Target, endoribonuclease YbeY from Candidatus Liptonbacteria (possibly a single domain of it): MVKIYSLEKKFVKFEKEAKKVVKDILDFLLVEKADLEVFFVSDQEIKKINWKYRKKEKPTNILSFSPPHDFPEHYLKENIGEVYLAPDFILKEGGSIKKLLAHGILHLLGFDHKKKEEAKKMEKKEEEIVVALGF

Starting binder, a nanobody (VHH) of 118 residues: QVQLVETGGGLVQPGGSLKLSCAASGSILRLYIMGWYRQAPGKQRELVATMLGTKPLISEDSVKGRFTISRDNAKNTVYLQMNSLKPEDTAVYYCNAEPISSDSLQYWGQGTQVTVSS

Predicted starting complex, target first:
């Protein structure tokens, strides 16, 4: 189940396409059962989350939060977490909401870029998604 | 308007466990940073833990590894599981809902007393 929320009225215009894009990404990745939530938020709203959880007092384009491994398992079996995007920040920086959704979903599915080999693997998968779906 | 009701406090021996509950009116868990604070006698209120979506954060170092924050969306409830309790954990524990949106006010519960005595 994919749910899209906008915390500001001006972001509602992104919801329909974002829902389609998220479904297309999951279909490409052969993921049949995933519950996730996407939130479109203001620069100030994502700054608040970024400060609370990462101690960085600034906006960012995206934050991805997945459930911890020791979370109560029966509540979260299909829940891969949530993604927060700041459309105003993304577009001001010349970024792509679609590409960031691909990046965020890969993080929720367990891709990592802590090590060089993992980062190359994730980057390659991101590129495959972008090419296949025409982002 | 949001109302928060804490339950689950009480008297417990050192080494014991308690599970606090914060029941919220309405479906606010997705749109708020939910938090547990505590205030010991003569001390300032301090943040213990927060939760946004599925992301927990234990903010107080002295409780890391002993306290766990969780939620149940069907019951609109946030929990604080407190294990290996110590006398210094004695405090009134408060639930807080801090909105992600700048247009909403913070909400506080009335608190629940936790007493850890030898």
């Amino acid at each position: 189940m994919v749910k899209i929320y906008s915390l500001e009225k001006k972001f509602v215009k992104f919801e329909k396409e974002a829902k389609k894009v998220v479904k297309d990404i999951l279909d490409f990745l052969l993921v049949e059962k995933a519950d996730l939530e996407v939130f479109f938020v203001s620069d100030q709203e994502i700054k608040k989350i970024n400060w609370k959880y990462r101690k960085k007092e600034k906006p960012t384009n995206i934050l991805s939060f997945s459930p911890p491994h020791d979370f109560p398992e029966h509540y979260l079996k299909e829940n891969i977490g949530e993604v927060y995007l700041a459309p105003d920040f993304i577009l001001k920086e010349g970024g792509s909401i679609k590409k960031l959704l691909a990046h965020g979903i890969l993080h929720l599915l367990g891709f990592d870029h802590k090590k060089k080999e993992e980062a190359k693997k994730m980057e390659k998968k991101e590129e495959e998604i972008v090419v296949a779906l025409g982002f | 308007q949001v109302q928060l009701v804490e339950t689950g406090g009480g008297l417990v021996q050192p080494g014991g466990s308690l599970k606090l509950s914060c029941a919220a009116s309405g479906s606010i868990l997705r749109l708020y940073i939910m938090g547990w604070y505590r205030q010991a006698p003569g001390k300032q209120r301090e943040l213990v833990a927060t939760m946004l979506g599925t992301k927990p954060l234990i903010s107080e170092d002295s409780v890391k590894g002993r306290f766990t924050i969780s939620r149940d969306n069907a019951k609109n409830t946030v929990y604080l599981q407190m294990n290996s309790l110590k006398p210094e954990d004695t405090a009134v524990y408060y639930c807080n809902a801090e909105p992600i949106s700048s247009d909403s006010l913070q909400y506080w519960g009335q608190g629940t007393q936790v007493t850890v005595s030898s």

The site on the target combined a helical face (E45, K48, I49, K52, Y53), strand residues (including Y5, E37, F39, F65, E82 and Y84) and loop residues such as L7, P67 and P68. The nanobody met it with all three CDR loops. All structures here were computed, and every verdict on binding came from a prediction rather than a measurement.

Each variant was made from the best design so far, called the baseline, and compared with it. Numbering runs sequentially along each chain and follows no antibody scheme. Target residues are labelled as such, and all others belong to the binder.

## Variant 1: I100F

I100, in CDR3, packed against target L7, E45 and I49. The I100F edit weakened predicted affinity for the target. The variant could not be placed on the target with confidence, so its contacts were unknown. A rigid aromatic ring probably fitted less well than the compact aliphatic side chain it replaced.

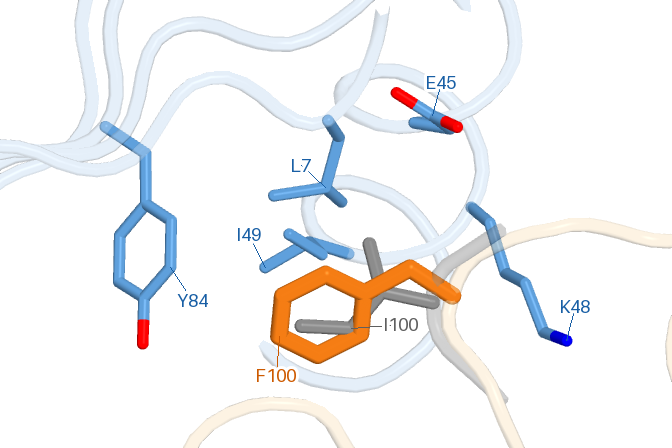
I100F beside target L7, E45, K48, I49 and Y84, with the old side chain in gray, the new one in orange and target residues in blue. Only one of the repeated predictions is pictured each time, with dashes for its possible hydrogen bonds; the text goes by what most predictions agree on, which may be fewer bonds.

## Variant 2: L57P

L57, in CDR2, lay against target Y53. The L57P variant was predicted to bind far more weakly than the baseline, and no reliable model of the complex emerged. Proline has a short reach, lacks a backbone NH and restricts the chain, so it may have both given up the tyrosine contact and distorted CDR2.

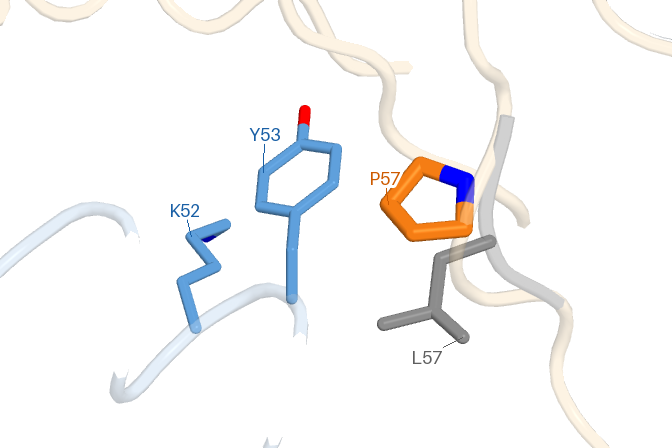
L57P with target K52 and Y53.

## Variant 3: E98S

E98, in CDR3, formed a salt bridge with target K52. Carrying E98S, the binder fell far short of the baseline in modelled binding, and its position on the target became uncertain. Serine is short and uncharged, so a likely cost was the charge pairing on this lysine-rich helix.

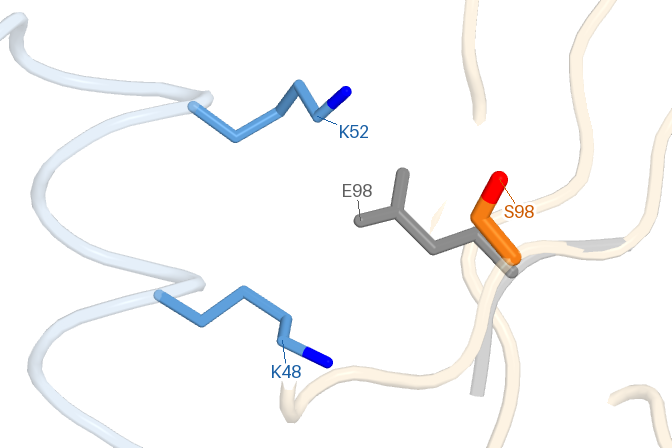
E98S with target K48 and K52, the variant laid onto the earlier design's pose.

## Variant 4: G53D

G53, in CDR2, only grazed target E82 and Y84. The computed effect of G53D on binding was strongly unfavorable. No trustworthy binding mode was found. Aspartate would have put a negative charge near target E82, and the loop may also have needed the small size or backbone freedom of glycine.

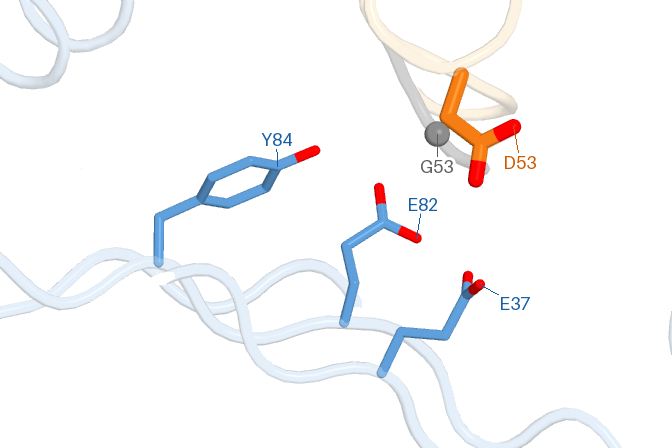
G53D with target E37, E82 and Y84.

## Variant 5: T54D

T54, in CDR2, packed against target P67 and E82 and made two kinds of hydrogen bond to that glutamate, one of them involving backbone. The T54D edit sharply lowered predicted affinity, leaving no dependable placement. Threonine's hydroxyl can donate a hydrogen bond to a carboxylate, whereas aspartate would be expected to repel one. Together with G53D, this suggested that acidic side chains were unwelcome near target E82.

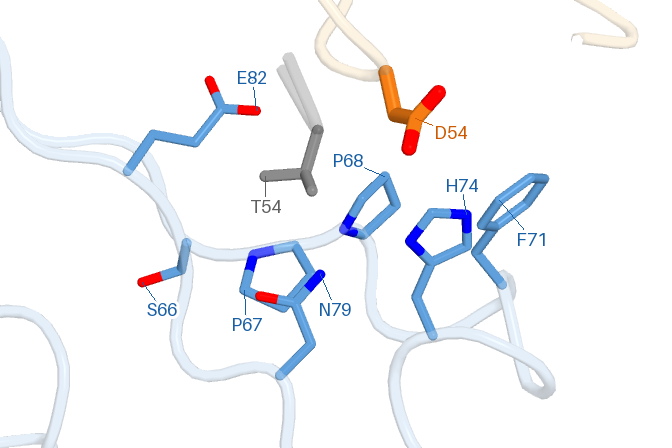
T54D with target S66, P67, P68, F71, H74, N79 and E82.

## Variant 6: L52I/L57F

L52, in CDR2, sat against target I49, Y53 and Y84 and made a backbone hydrogen bond to target Y53, the residue that L57 also touched. The L52I/L57F variant and the baseline were predicted to bind about equally, so neither edit was kept.

I52 preserved the leucine's contacts and added target F65, while F57 still rested on target Y53. Both positions appeared to tolerate these hydrophobic substitutes, although a gain at one could have masked a loss at the other.

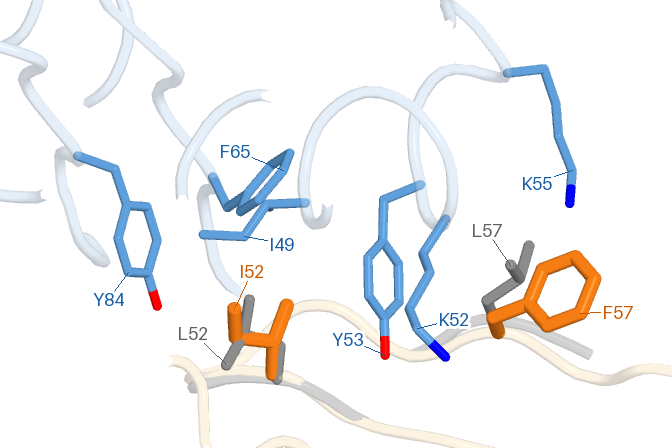
L52I/L57F with target I49, K52, Y53, K55, F65 and Y84.

## Variant 7: T50E/L52Y

T50, in CDR2, hydrogen-bonded to target Y53, and L52 occupied the patch formed by target I49, Y53 and Y84. With T50E/L52Y, the binder greatly underperformed the baseline in predicted binding. The model could not settle on a convincing complex. Tyrosine may have been too large for a place that accepted leucine and isoleucine, or glutamate may have buried a charge. The two effects could not be separated.

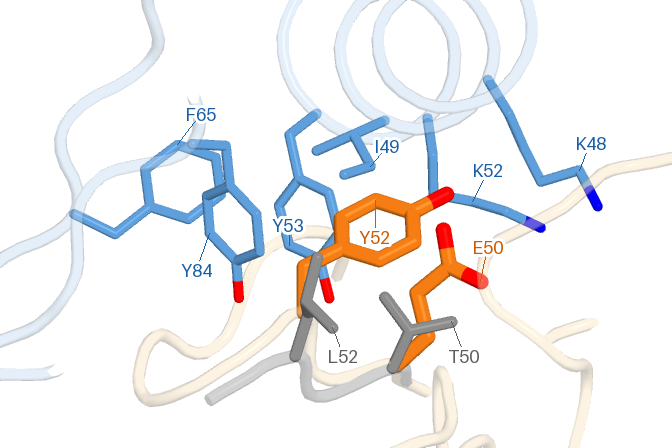
T50E/L52Y with target K48, I49, K52, Y53, F65 and Y84, the variant laid onto the earlier design's pose.

## Variant 8: E98I

E98I put a branched hydrophobic side chain in place of the salt-bridge partner of target K52. Its modelled effect on binding was very unfavorable, and the docking was unreliable. A small polar residue and a larger nonpolar one had now both fared badly here, which pointed to the glutamate's charge as the useful feature in this baseline.

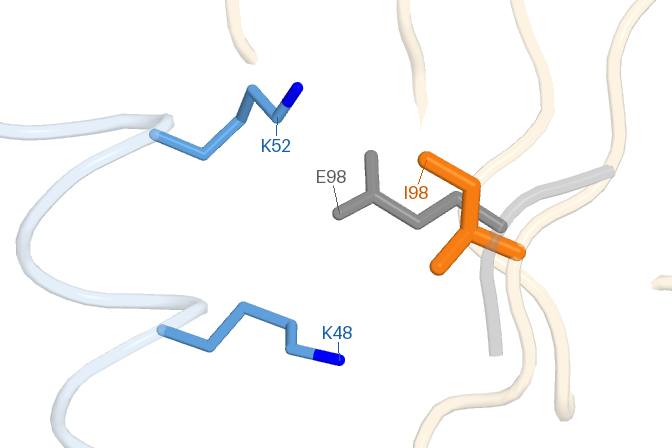
E98I with target K48 and K52, the variant laid onto the earlier design's pose.

## Variant 9: I100Y

I100Y placed a tyrosine where isoleucine met target L7, E45 and I49. The edit greatly weakened predicted affinity, and no firm binding mode remained. The drop was larger than for phenylalanine, consistent with a space that had little room for a ring and still less for an added hydroxyl.

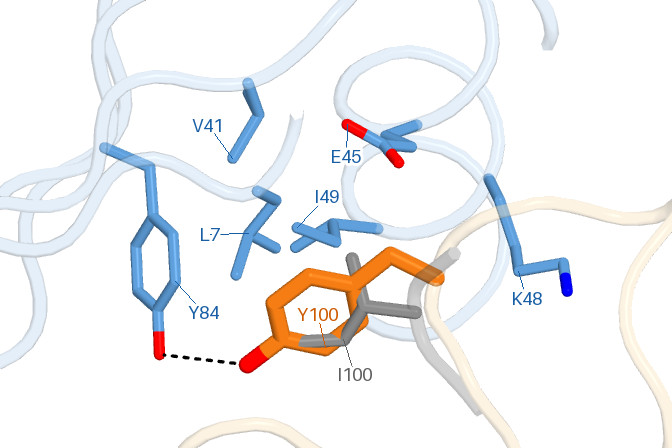
I100Y with target L7, V41, E45, K48, I49 and Y84.

## Variant 10: S101E

S101, in CDR3, made only slight contact with target E45 and K48. Against the baseline, the S101E variant was expected to bind much more weakly. Its placement was too uncertain to assign contacts. Glutamate could in principle have paired with target K48, but repulsion from target E45 and the nearby target E8 may have mattered more.

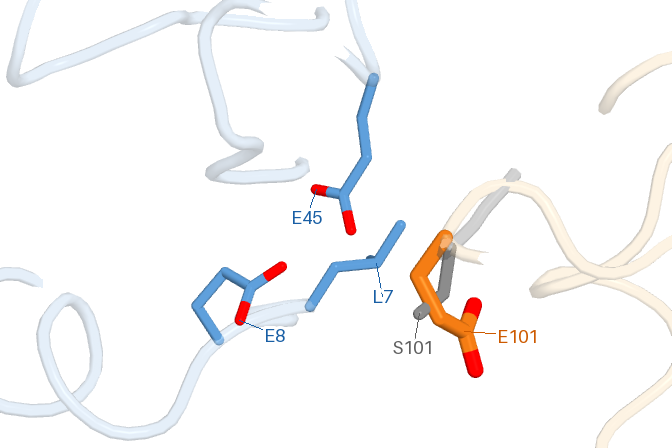
S101E with target L7, E8 and E45.

## Variant 11: R30M/S102D

R30, in CDR1, packed against target Y5, E37 and F39 and formed a salt bridge with target E37, despite lying near the like-charged target K3. S102, in CDR3, brushed target Q44 and E45. The binder carrying R30M/S102D trailed the baseline by a wide margin in computed binding.

There was no credible complex to inspect. Methionine could not have kept the salt bridge, and aspartate would have brought another acid toward target E45. Either change, or both, could have caused the drop.

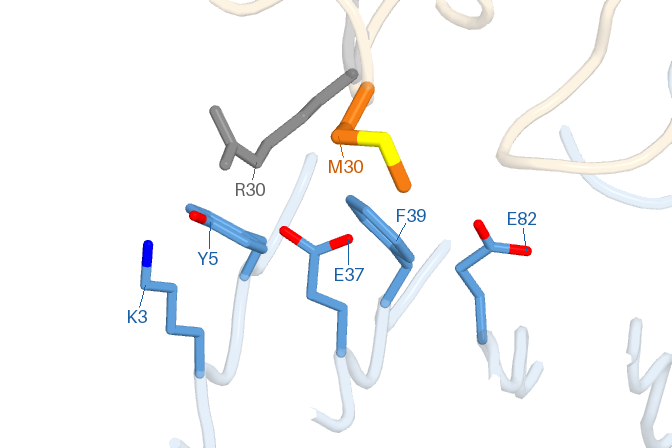
R30M with target K3, Y5, E37, F39 and E82.

## Variant 12: I100V/S101P

These edits changed neighbors in CDR3: I100, which packed against target L7, E45 and I49, and S101, which skimmed target E45 and K48. The predicted effect of I100V/S101P on binding was unfavorable.

V100 kept all three packing partners and showed a backbone hydrogen bond to target K48, while P101 packed against target L7. These contacts did not explain the decline. Valine may have filled the space less completely, or proline may have strained the loop.

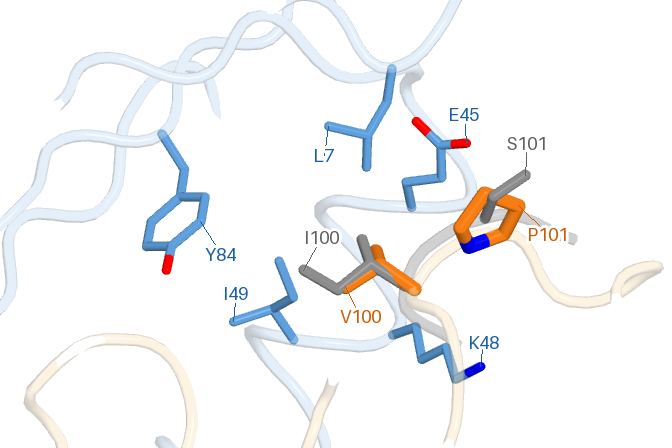
I100V/S101P with target L7, E45, K48, I49 and Y84.

## Variant 13: Q106N

Q106, late in CDR3, had no consistent contact with the target. The Q106N edit improved predicted affinity, and the variant became the baseline. N106 made no lasting contact either, so the interface offered no explanation. The shorter amide may have influenced the shape of CDR3 indirectly.

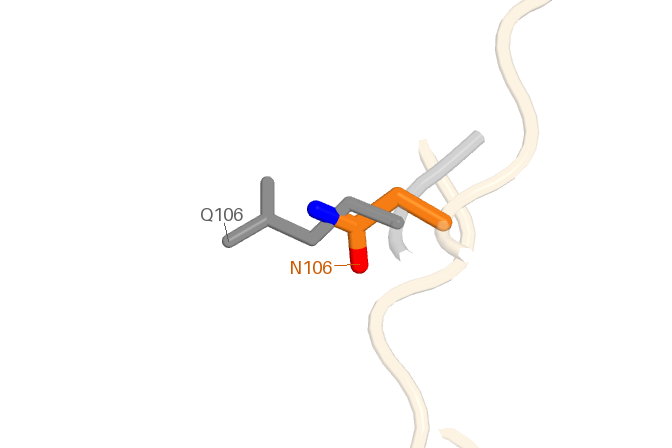
Q106N, with no target residue close enough to be drawn.

## Variant 14: T54P/L57F

T54 was hydrogen-bonded to target E82 and packed against target P67, while L57 touched target Y53. The T54P/L57F variant was modelled as binding far more weakly than the Q106N baseline, and it could not be docked reliably.

Proline has neither a hydroxyl nor a backbone NH to offer target E82. Since L57F had been tolerated alongside L52I, T54P was the likelier cause, though it was not tested alone.

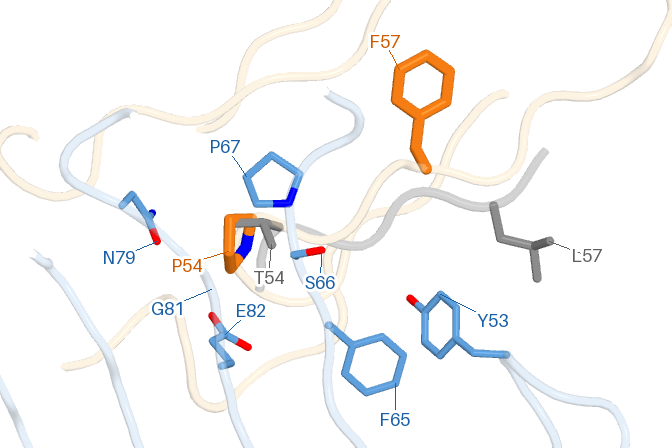
T54P/L57F with target Y53, F65, S66, P67, N79, G81 and E82.

## Variant 15: L31G/I100L

L31, in CDR1, packed against target L7 and F39. I100 touched target L7, E45 and I49 and, in this baseline, made a backbone hydrogen bond to target K48. With L31G/I100L, the binder outperformed the baseline in predicted binding, and both edits were carried forward.

G31 was only marginally in contact with target L7 and F39. L100 kept the three packing partners but not the hydrogen bond, and R30 lost its packing against target E37 and F39. The thinner set of contacts did not account for the gain. Leucine's branching may have fitted better, or glycine may have relaxed CDR1, but neither edit was isolated.

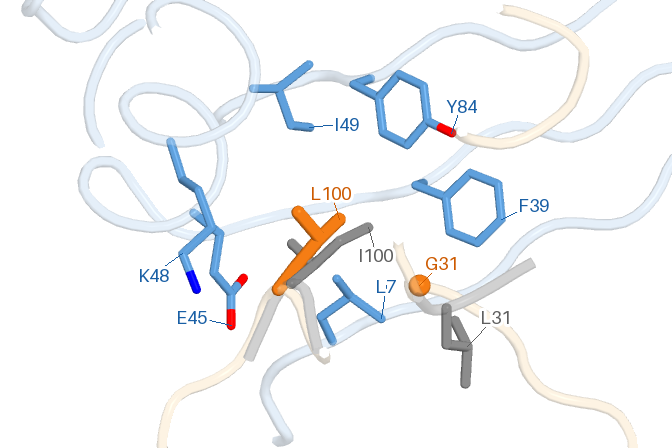
L31G/I100L with target L7, F39, E45, K48, I49 and Y84.

## Variant 16: I33F/L57F/D103T

In this baseline, I33 of CDR1 packed against target K48, and L57 against target Y53. D103, in CDR3, sat close to the like-charged target E8. The computed effect of I33F/L57F/D103T on binding was favorable, and this variant became the baseline.

F33 and F57 each packed against target K52 and Y53, while T103 had no persistent target contact. Binder K55 gained a backbone hydrogen bond to target Y53 as T50 and L52 lost their hydrogen bonds to it. L100 gained packing and a backbone hydrogen bond with target K48. The two rings plausibly covered more of the helix, and threonine removed a likely repulsion, but the credit could not be divided among the three edits.

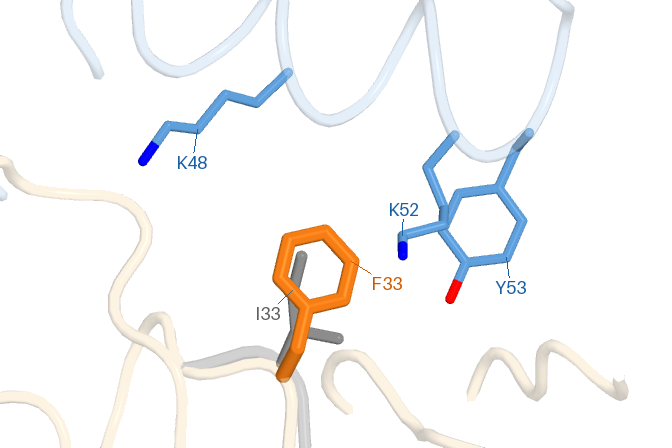
I33F with target K48, K52 and Y53.

## The resulting design

The best design overall carried L31G/I33F/L57F/I100L/D103T/Q106N. It was predicted to bind far better than the starting nanobody, and its interface was modelled with confidence.

Final binder: QVQLVETGGGLVQPGGSLKLSCAASGSILRGYFMGWYRQAPGKQRELVATMLGTKPFISEDSVKGRFTISRDNAKNTVYLQMNSLKPEDTAVYYCNAEPLSSTSLNYWGQGTQVTVSS

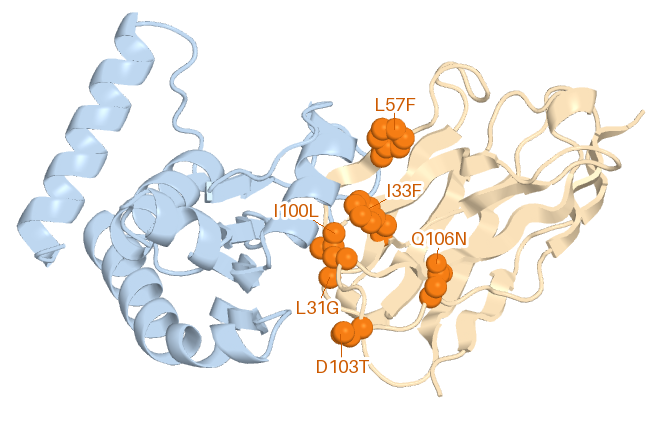
The whole final complex, with the target in pale blue, the binder in pale orange and the side chains that differ from the start as orange spheres.

## What the target wants

The predictions favored hydrophobic cover over the target helix. L52 sat against target I49, Y53 and Y84, with isoleucine apparently tolerated there, and F33 and F57 flanked target K52 and Y53. Position 100, against target L7, E45, K48 and I49, did best with a medium aliphatic residue, isoleucine or leucine. Backbone hydrogen bonds from P99 and L100 to target K48, and from binder K55 to target Y53, accompanied this packing.

On the strands, the models favored G53 followed by T54, a hydrogen-bond donor for target E82. The best design also kept R30, which paired with target E37 and packed against target Y5 and F39. E98 appeared worth keeping, since both replacements fared badly, although its salt bridge was not among the final contacts. At the edge, P56 met target P68, and framework residues S70 and Y79 met target E73.

The predictions disfavored aromatic rings at 100, proline at 57, and acids at 53, 54 or 101, all near target glutamates. Proline at 54, tyrosine at 52, acids at 50 or 102, methionine at 30 and the I100V/S101P pair were also suspect, though each was seen only as part of a combination.